Side-chain edits to a nanobody against a bacterial N-acetyltransferase domain

The starting design is a nanobody that sits against a helical stretch of a bacterial N-acetyltransferase domain-containing protein, with its CDR3 reaching toward the neighbouring strands. All structures and binding effects described here are computed predictions, and none has been measured in an experiment.

Target sequence: MIRRVELQDAKAIAAIYNEYVIHSVVTFDIEPVREEDMRGRIAGISAHYPYFVCESDGKVVGYCYAHPWKQRVAYGHTLETTVYLLPDCVGKGMGTQLMMRLIEECRREGYHALIACLTEPNEDSTSLHTKLGFQKVSHFKEVGLKFGRWLDVSDYELIL

Starting nanobody: EVQLVESGGGLVQPGRSLTLSCAASGFTLSDYVMGWYRQAPGKQRELVAAIYNRGTYYADSVKGRFTISRDNAKNSIYLQMNSLRPEDTALYYCAAGEPNPGFRIYWGQGTQVTVSS

Co-folded model of the target and the binder:
Amino acid sequence: MIRRVELQDAKAIAAIYNEYVIHSVVTFDIEPVREEDMRGRIAGISAHYPYFVCESDGKVVGYCYAHPWKQRVAYGHTLETTVYLLPDCVGKGMGTQLMMRLIEECRREGYHALIACLTEPNEDSTSLHTKLGFQKVSHFKEVGLKFGRWLDVSDYELIL
Amino acid sequence: EVQLVESGGGLVQPGRSLTLSCAASGFTLSDYVMGWYRQAPGKQRELVAAIYNRGTYYADSVKGRFTISRDNAKNSIYLQMNSLRPEDTALYYCAAGEPNPGFRIYWGQGTQVTVSS
Repeated sequence: MIRRVELQDAKAIAAIYNEYVIHSVVTFDIEPVREEDMRGRIAGISAHYPYFVCESDGKVVGYCYAHPWKQRVAYGHTLETTVYLLPDCVGKGMGTQLMMRLIEECRREGYHALIACLTEPNEDSTSLHTKLGFQKVSHFKEVGLKFGRWLDVSDYELIL
Repeated sequence: EVQLVESGGGLVQPGRSLTLSCAASGFTLSDYVMGWYRQAPGKQRELVAAIYNRGTYYADSVKGRFTISRDNAKNSIYLQMNSLRPEDTALYYCAAGEPNPGFRIYWGQGTQVTVSS
């Protein structure tokens, strides 16, 4: 079930995110995020921007949201998107449901473009975004460093 | 170096007003989700208000009485606190968090607000 985020989801959202912080290169964060910090961020973003969660059996198993890509007025119709799922829930169509709901809301609110920023390699996320119609528009070599590894980042774009 | 410095706390009577300030240095605060939190003795820290781009959030307990605002020229946020009540007594903190999935959060040291006769 896809629903709008609530502030009490901060614990579950932090737990999902921290799984990737600790065990992967898909985020450049090194230290786990505290629930308190996640709560403030959710409150600020969701006040005006789309933010959804996926529930399965009464448990939040994934989330997605959008926020301004860049602050200048000329970029005001372009958002950056984020989606995360518990690892055990990847590949079951939940990411597609989350992102389709997010895309629908962004389109309804009159936004023009969505940007997803992906660390490479990330085949699951690349496949998801490509399936949804995003197209690769940039590749930055060795712009991140985690676990002693230099990492590439690619941007994917969907015109709404 | 990133710093957040709160000021403007003090002792006030119920029904009066205070304005808290938070000055940021070392970063451009308009790029961040900015927030005011408070912690009363023996209680968990709670989110009071947040501002990000055009969006603002207020906790139910302060809605209609408190206003968060931002002055980009001074790289500062403010909390205007009207109709203060004894239950607003707390240590008030400014915080800054990045909107991206990866984030650092920066905290100020806090400024005390005491509402009593």

Residues are numbered sequentially along each chain, without an antibody numbering scheme. The nanobody's framework residues Y37, R45 and L47 meet the target around E36 and G40. In CDR2, Y52 lies against target G44, I45, Y49, H67 and P68. CDR3 makes several backbone hydrogen bonds to target R41 and sets its P101 against target Y17, T82 and Y84. Each round edits the incumbent, meaning the best design so far, and is judged against it.

Round 1 makes the edit V33E in CDR1, where the valine rests on target R41 and I45. The variant is a far poorer predicted binder, and the starting design stays. No reliable pose emerges. Despite the nearby arginine, the likely problem is the cost of burying a charge where a small hydrophobic group sat.

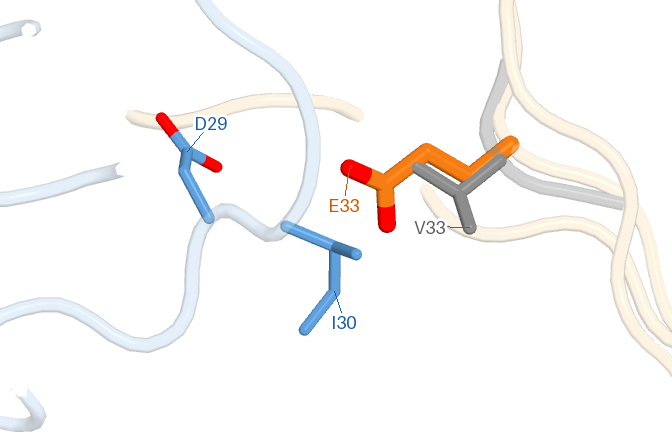
V33E near target D29 and I30, with the old binder overlaid on the new pose, the old side chain gray, the new one orange and target residues blue. Here and below, any dashes link polar atoms that lie close in one sampled model; only those that persist from model to model count as bonds in the text.

Round 2 tries G97L at a CDR3 glycine with no consistent target contact. The edit is predicted to improve binding and is carried forward. The leucine settles on target G40, probably covering surface that a glycine in a helix leaves exposed. Elsewhere, the backbone of binder S30 gains a hydrogen bond to target Q71, while binder V33, N100 and G102 give up contacts.

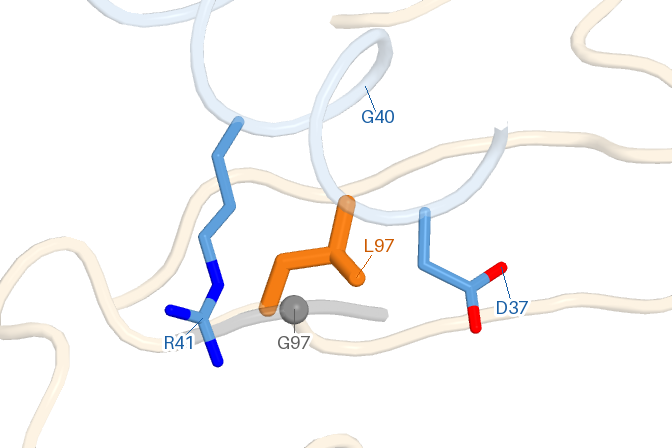
G97L beside target D37, G40 and R41.

Round 3 tests G102Y in CDR3, where the glycine only grazes target Y17 and D29. This is expected to reduce affinity, so the glycine stays. The tyrosine reaches target F28, but binder P101 loses its contact with target T82, suggesting that the added bulk unseats the loop tip.

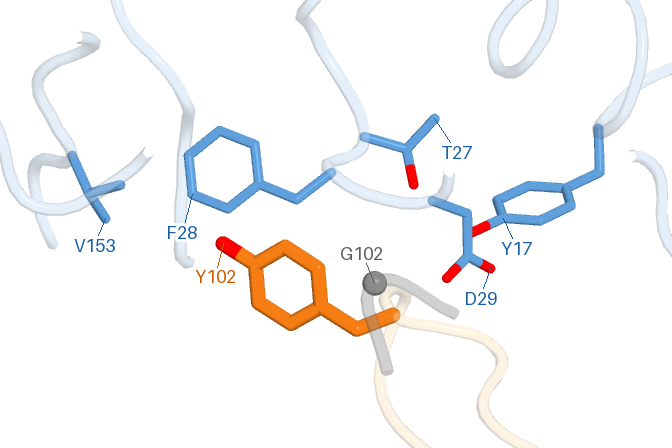
G102Y among target Y17, T27, F28, D29 and V153.

Round 4 introduces Y52M, replacing the CDR2 ring that spans target G44, I45, Y49, H67 and P68. The result is a poorer predicted binder and is set aside. Methionine touches target H48 and Y49, and the whole nanobody shifts, separating its Y37 from target E36. A flexible chain apparently cannot hold the position as the broad ring does.

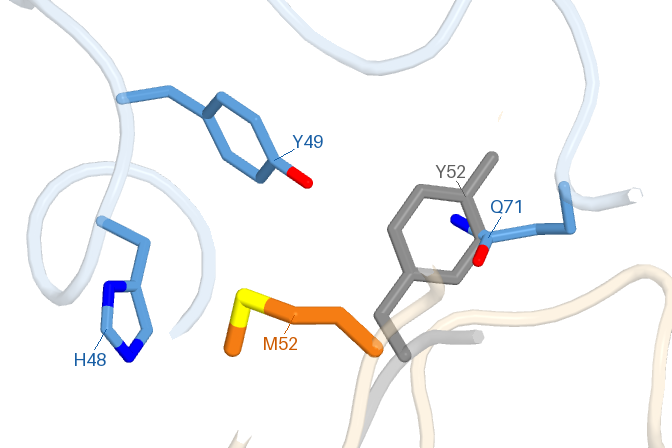
Y52M with target H48, Y49 and Q71, the old binder overlaid on the new pose.

Round 5 makes N100L in CDR3, where the incumbent's asparagine hydrogen-bonds to target E80. The edit is predicted to impair binding severely and is dropped. The nanobody can no longer be placed with confidence, plausibly because leucine leaves the target's carboxylate without a polar partner.

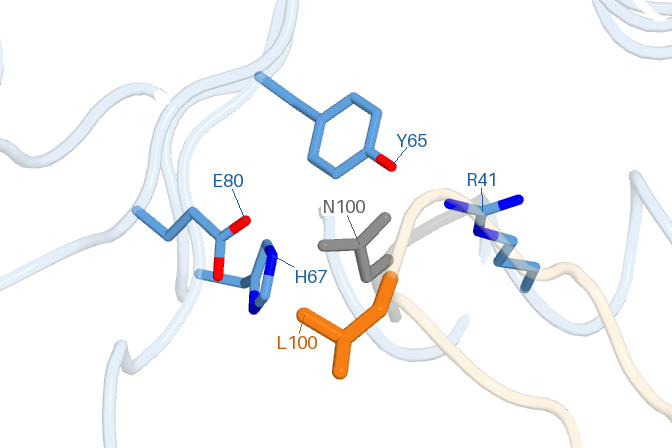
N100L with target R41, Y65, H67 and E80.

Round 6 tries N100R, replacing the same hydrogen bond partner of target E80. This variant is a better predicted binder, making G97L/N100R the incumbent. Arginine forms a salt bridge with that glutamate. The order of leucine, asparagine and arginine suggests that the site rewards a hydrogen bond donor, especially a positively charged one.

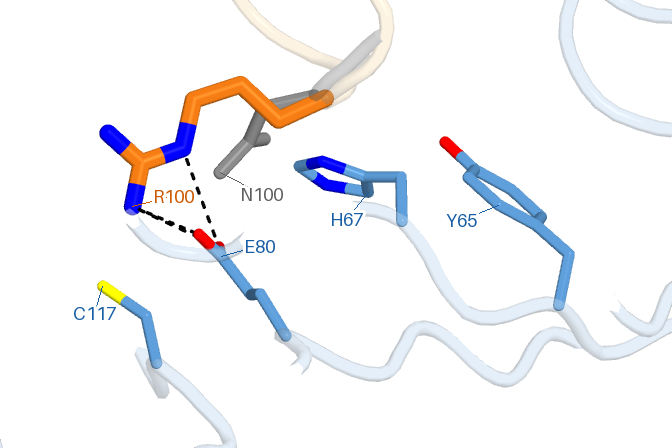
N100R with target Y65, H67, E80 and C117.

Round 7 tests F103G, at a CDR3 residue whose backbone now hydrogen-bonds to target D29 and R41. The edit is expected to enhance affinity greatly, and the incumbent becomes G97L/N100R/F103G. Glycine keeps the bond to target R41. Binder Y37 gains a hydrogen bond to the backbone of target G40, binder R45 a salt bridge with target E36, and binder L97 a contact with target D37, although binder L47 and Y52 each lose an interaction. Removing a ring that had no steady packing role may let the loop and framework settle more comfortably.

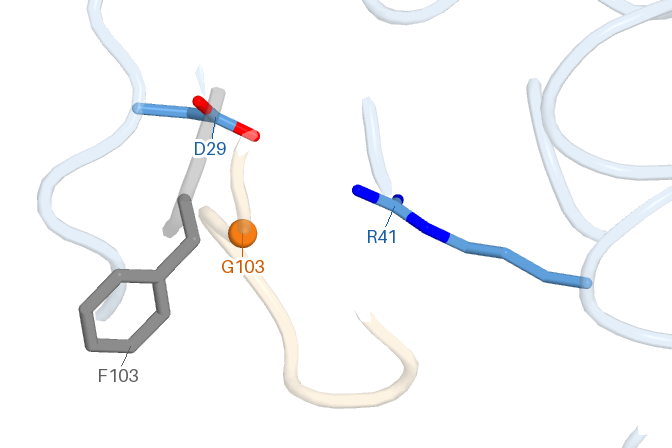
F103G beside target D29 and R41.

Round 8 introduces R54G in CDR2, where the arginine has no lasting target contact in the incumbent. Predicted binding is essentially unchanged, and the incumbent stands. Glycine merely brushes target H48, so the arginine side chain seems dispensable.

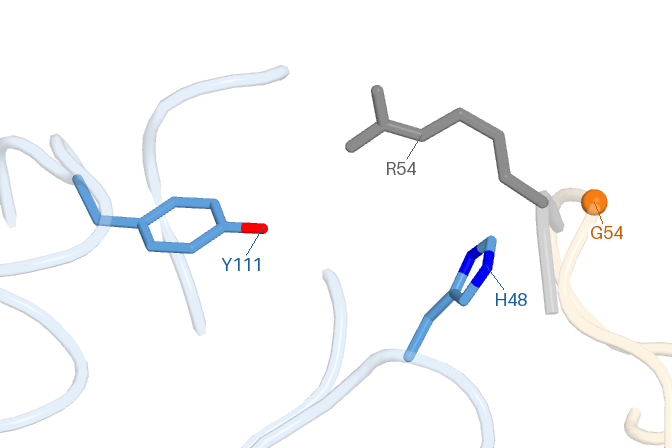
R54G near target H48 and Y111.

Round 9 makes N53I next door, where the asparagine hydrogen-bonds to target Y49 and Q71. A much poorer predicted binder results, and N53 is retained. The variant has no dependable pose, probably because the isoleucine side chain can make neither bond.

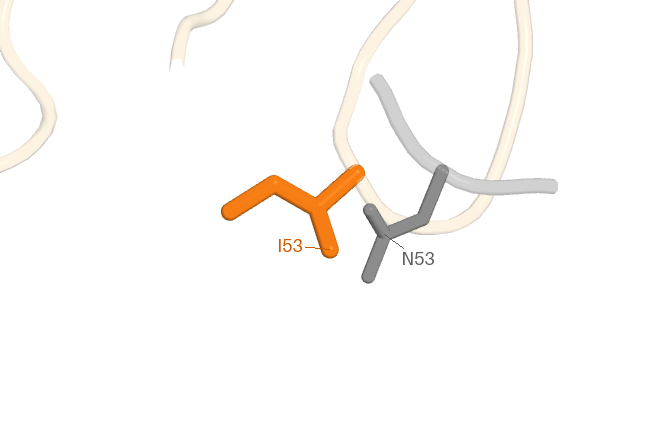
N53I, with the old binder overlaid on the new pose and no target residue close enough to draw.

Round 10 tries R54Y, again replacing the arginine that lacks a steady partner. This is predicted to impair binding sharply and is not kept. Tyrosine finds no partner either, while hydrogen bonds are lost between binder N53 and target Q71 and between binder G102 and target D29. Since glycine is tolerated, the ring may disturb the loop indirectly, though its own contacts offer no explanation.

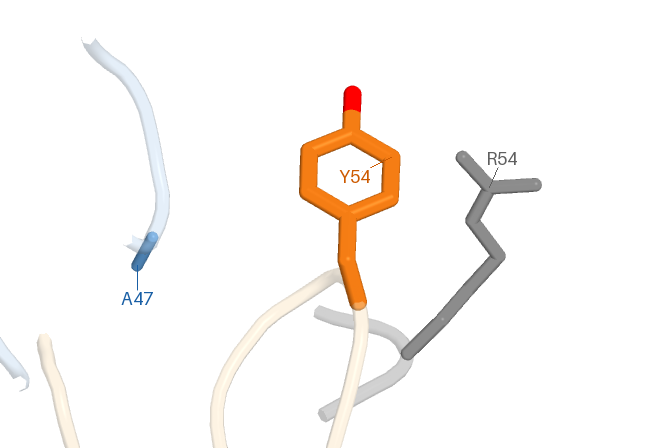
R54Y near target A47, the old binder overlaid on the new pose.

Round 11 tests D31T in CDR1, where the aspartate lightly touches target Q71. The edit is expected to reduce affinity substantially, so D31 stays. Threonine packs against target Q71 and binder Y52 regains target H67, but binder N53 loses its bond to the glutamine. The new packing may come at the expense of a more valuable polar contact.

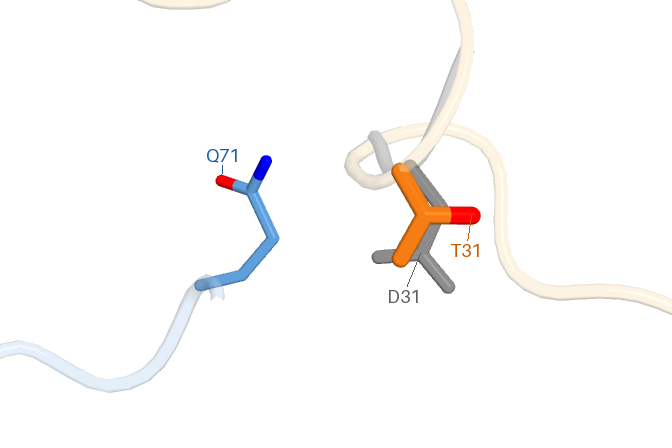
D31T beside target Q71.

Round 12 introduces P99G in CDR3. The proline lies against target I45 and H67, and its backbone hydrogen-bonds to target Y65. The variant is a far poorer predicted binder and is discarded. No convincing pose is found, perhaps because glycine both removes the packing and loosens the loop.

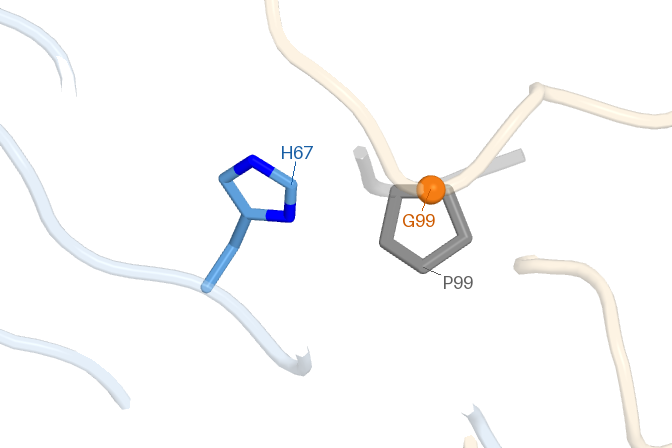
P99G near target H67, the old binder overlaid on the new pose.

Round 13 makes P99I, at the same proline touching target I45, H67 and Y65. It is predicted to impair binding heavily, leaving the incumbent in place. Isoleucine preserves those contacts, and binder L97 and R100 even gain some. However, binder R45, N53 and L97 lose their links to target E36, Q71 and G40, respectively. Proline's constraint on the backbone therefore seems to matter beyond its local packing.

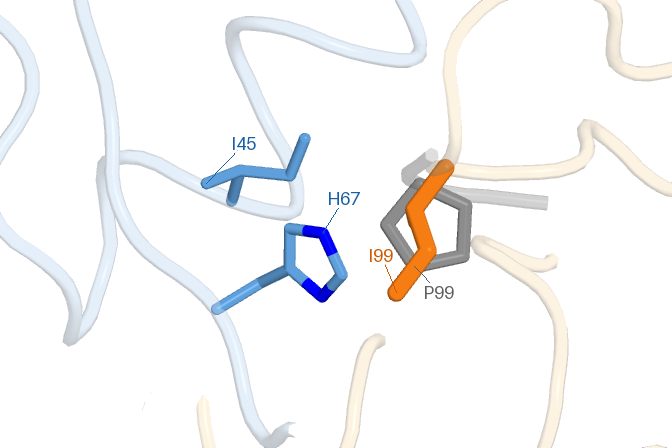
P99I against target I45 and H67.

Round 14 tries V33Q, where the incumbent's valine now rests on target G44. The edit is expected to reduce affinity by a wide margin, and valine is kept. As with glutamate, the pose is uncertain. Glutamine is neutral, so length or polarity explains the two results better than charge alone.

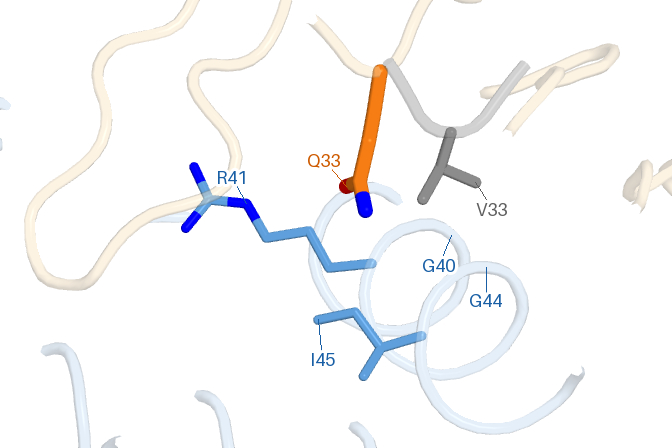
V33Q with target G40, R41, G44 and I45.

Round 15 tests P99L, replacing the proline that packs against target I45 and H67 and bonds to target Y65. This is a much poorer predicted binder and is not adopted. It yields no trustworthy pose, which supports the inference that hydrophobic bulk cannot substitute for the shape proline gives the loop.

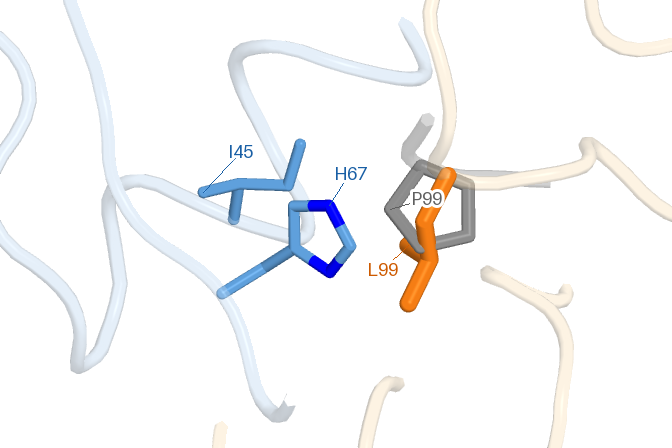
P99L near target I45 and H67.

The best design of the series is G97L/N100R/F103G, a far better predicted binder than the start, with a confidently modelled interface.

Final nanobody: EVQLVESGGGLVQPGRSLTLSCAASGFTLSDYVMGWYRQAPGKQRELVAAIYNRGTYYADSVKGRFTISRDNAKNSIYLQMNSLRPEDTALYYCAALEPRPGGRIYWGQGTQVTVSS

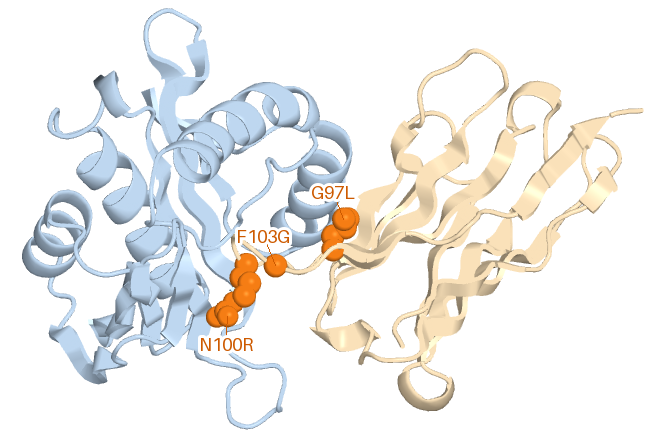
The final complex, with the target pale blue, the binder pale orange and the side chains of G97L/N100R/F103G as orange spheres.

Against this target, the predictions favor a CDR3 with leucine at 97 to cover target D37 and G40, proline at 99 against target I45 and H67, and a positive side chain at 100 to pair with target E80. Binder P101, never edited here, rests on target Y17, T82 and Y84, and glycine is preferred to the aromatic residues tried at binder positions 102 and 103.

Outside CDR3, they favor a small hydrophobic residue at binder position 33, an aromatic ring at 52, and an asparagine at 53 that bonds to target Y49 and Q71. Framework Y37, R45 and W107 complete the modelled interface around target E36 and D37. The changes to avoid in the binder are long polar side chains at 33, aliphatic ones at 53 or 100, replacement of P99, and edits such as D31T and R54Y that come with the loss of the hydrogen bond from binder N53 to target Q71.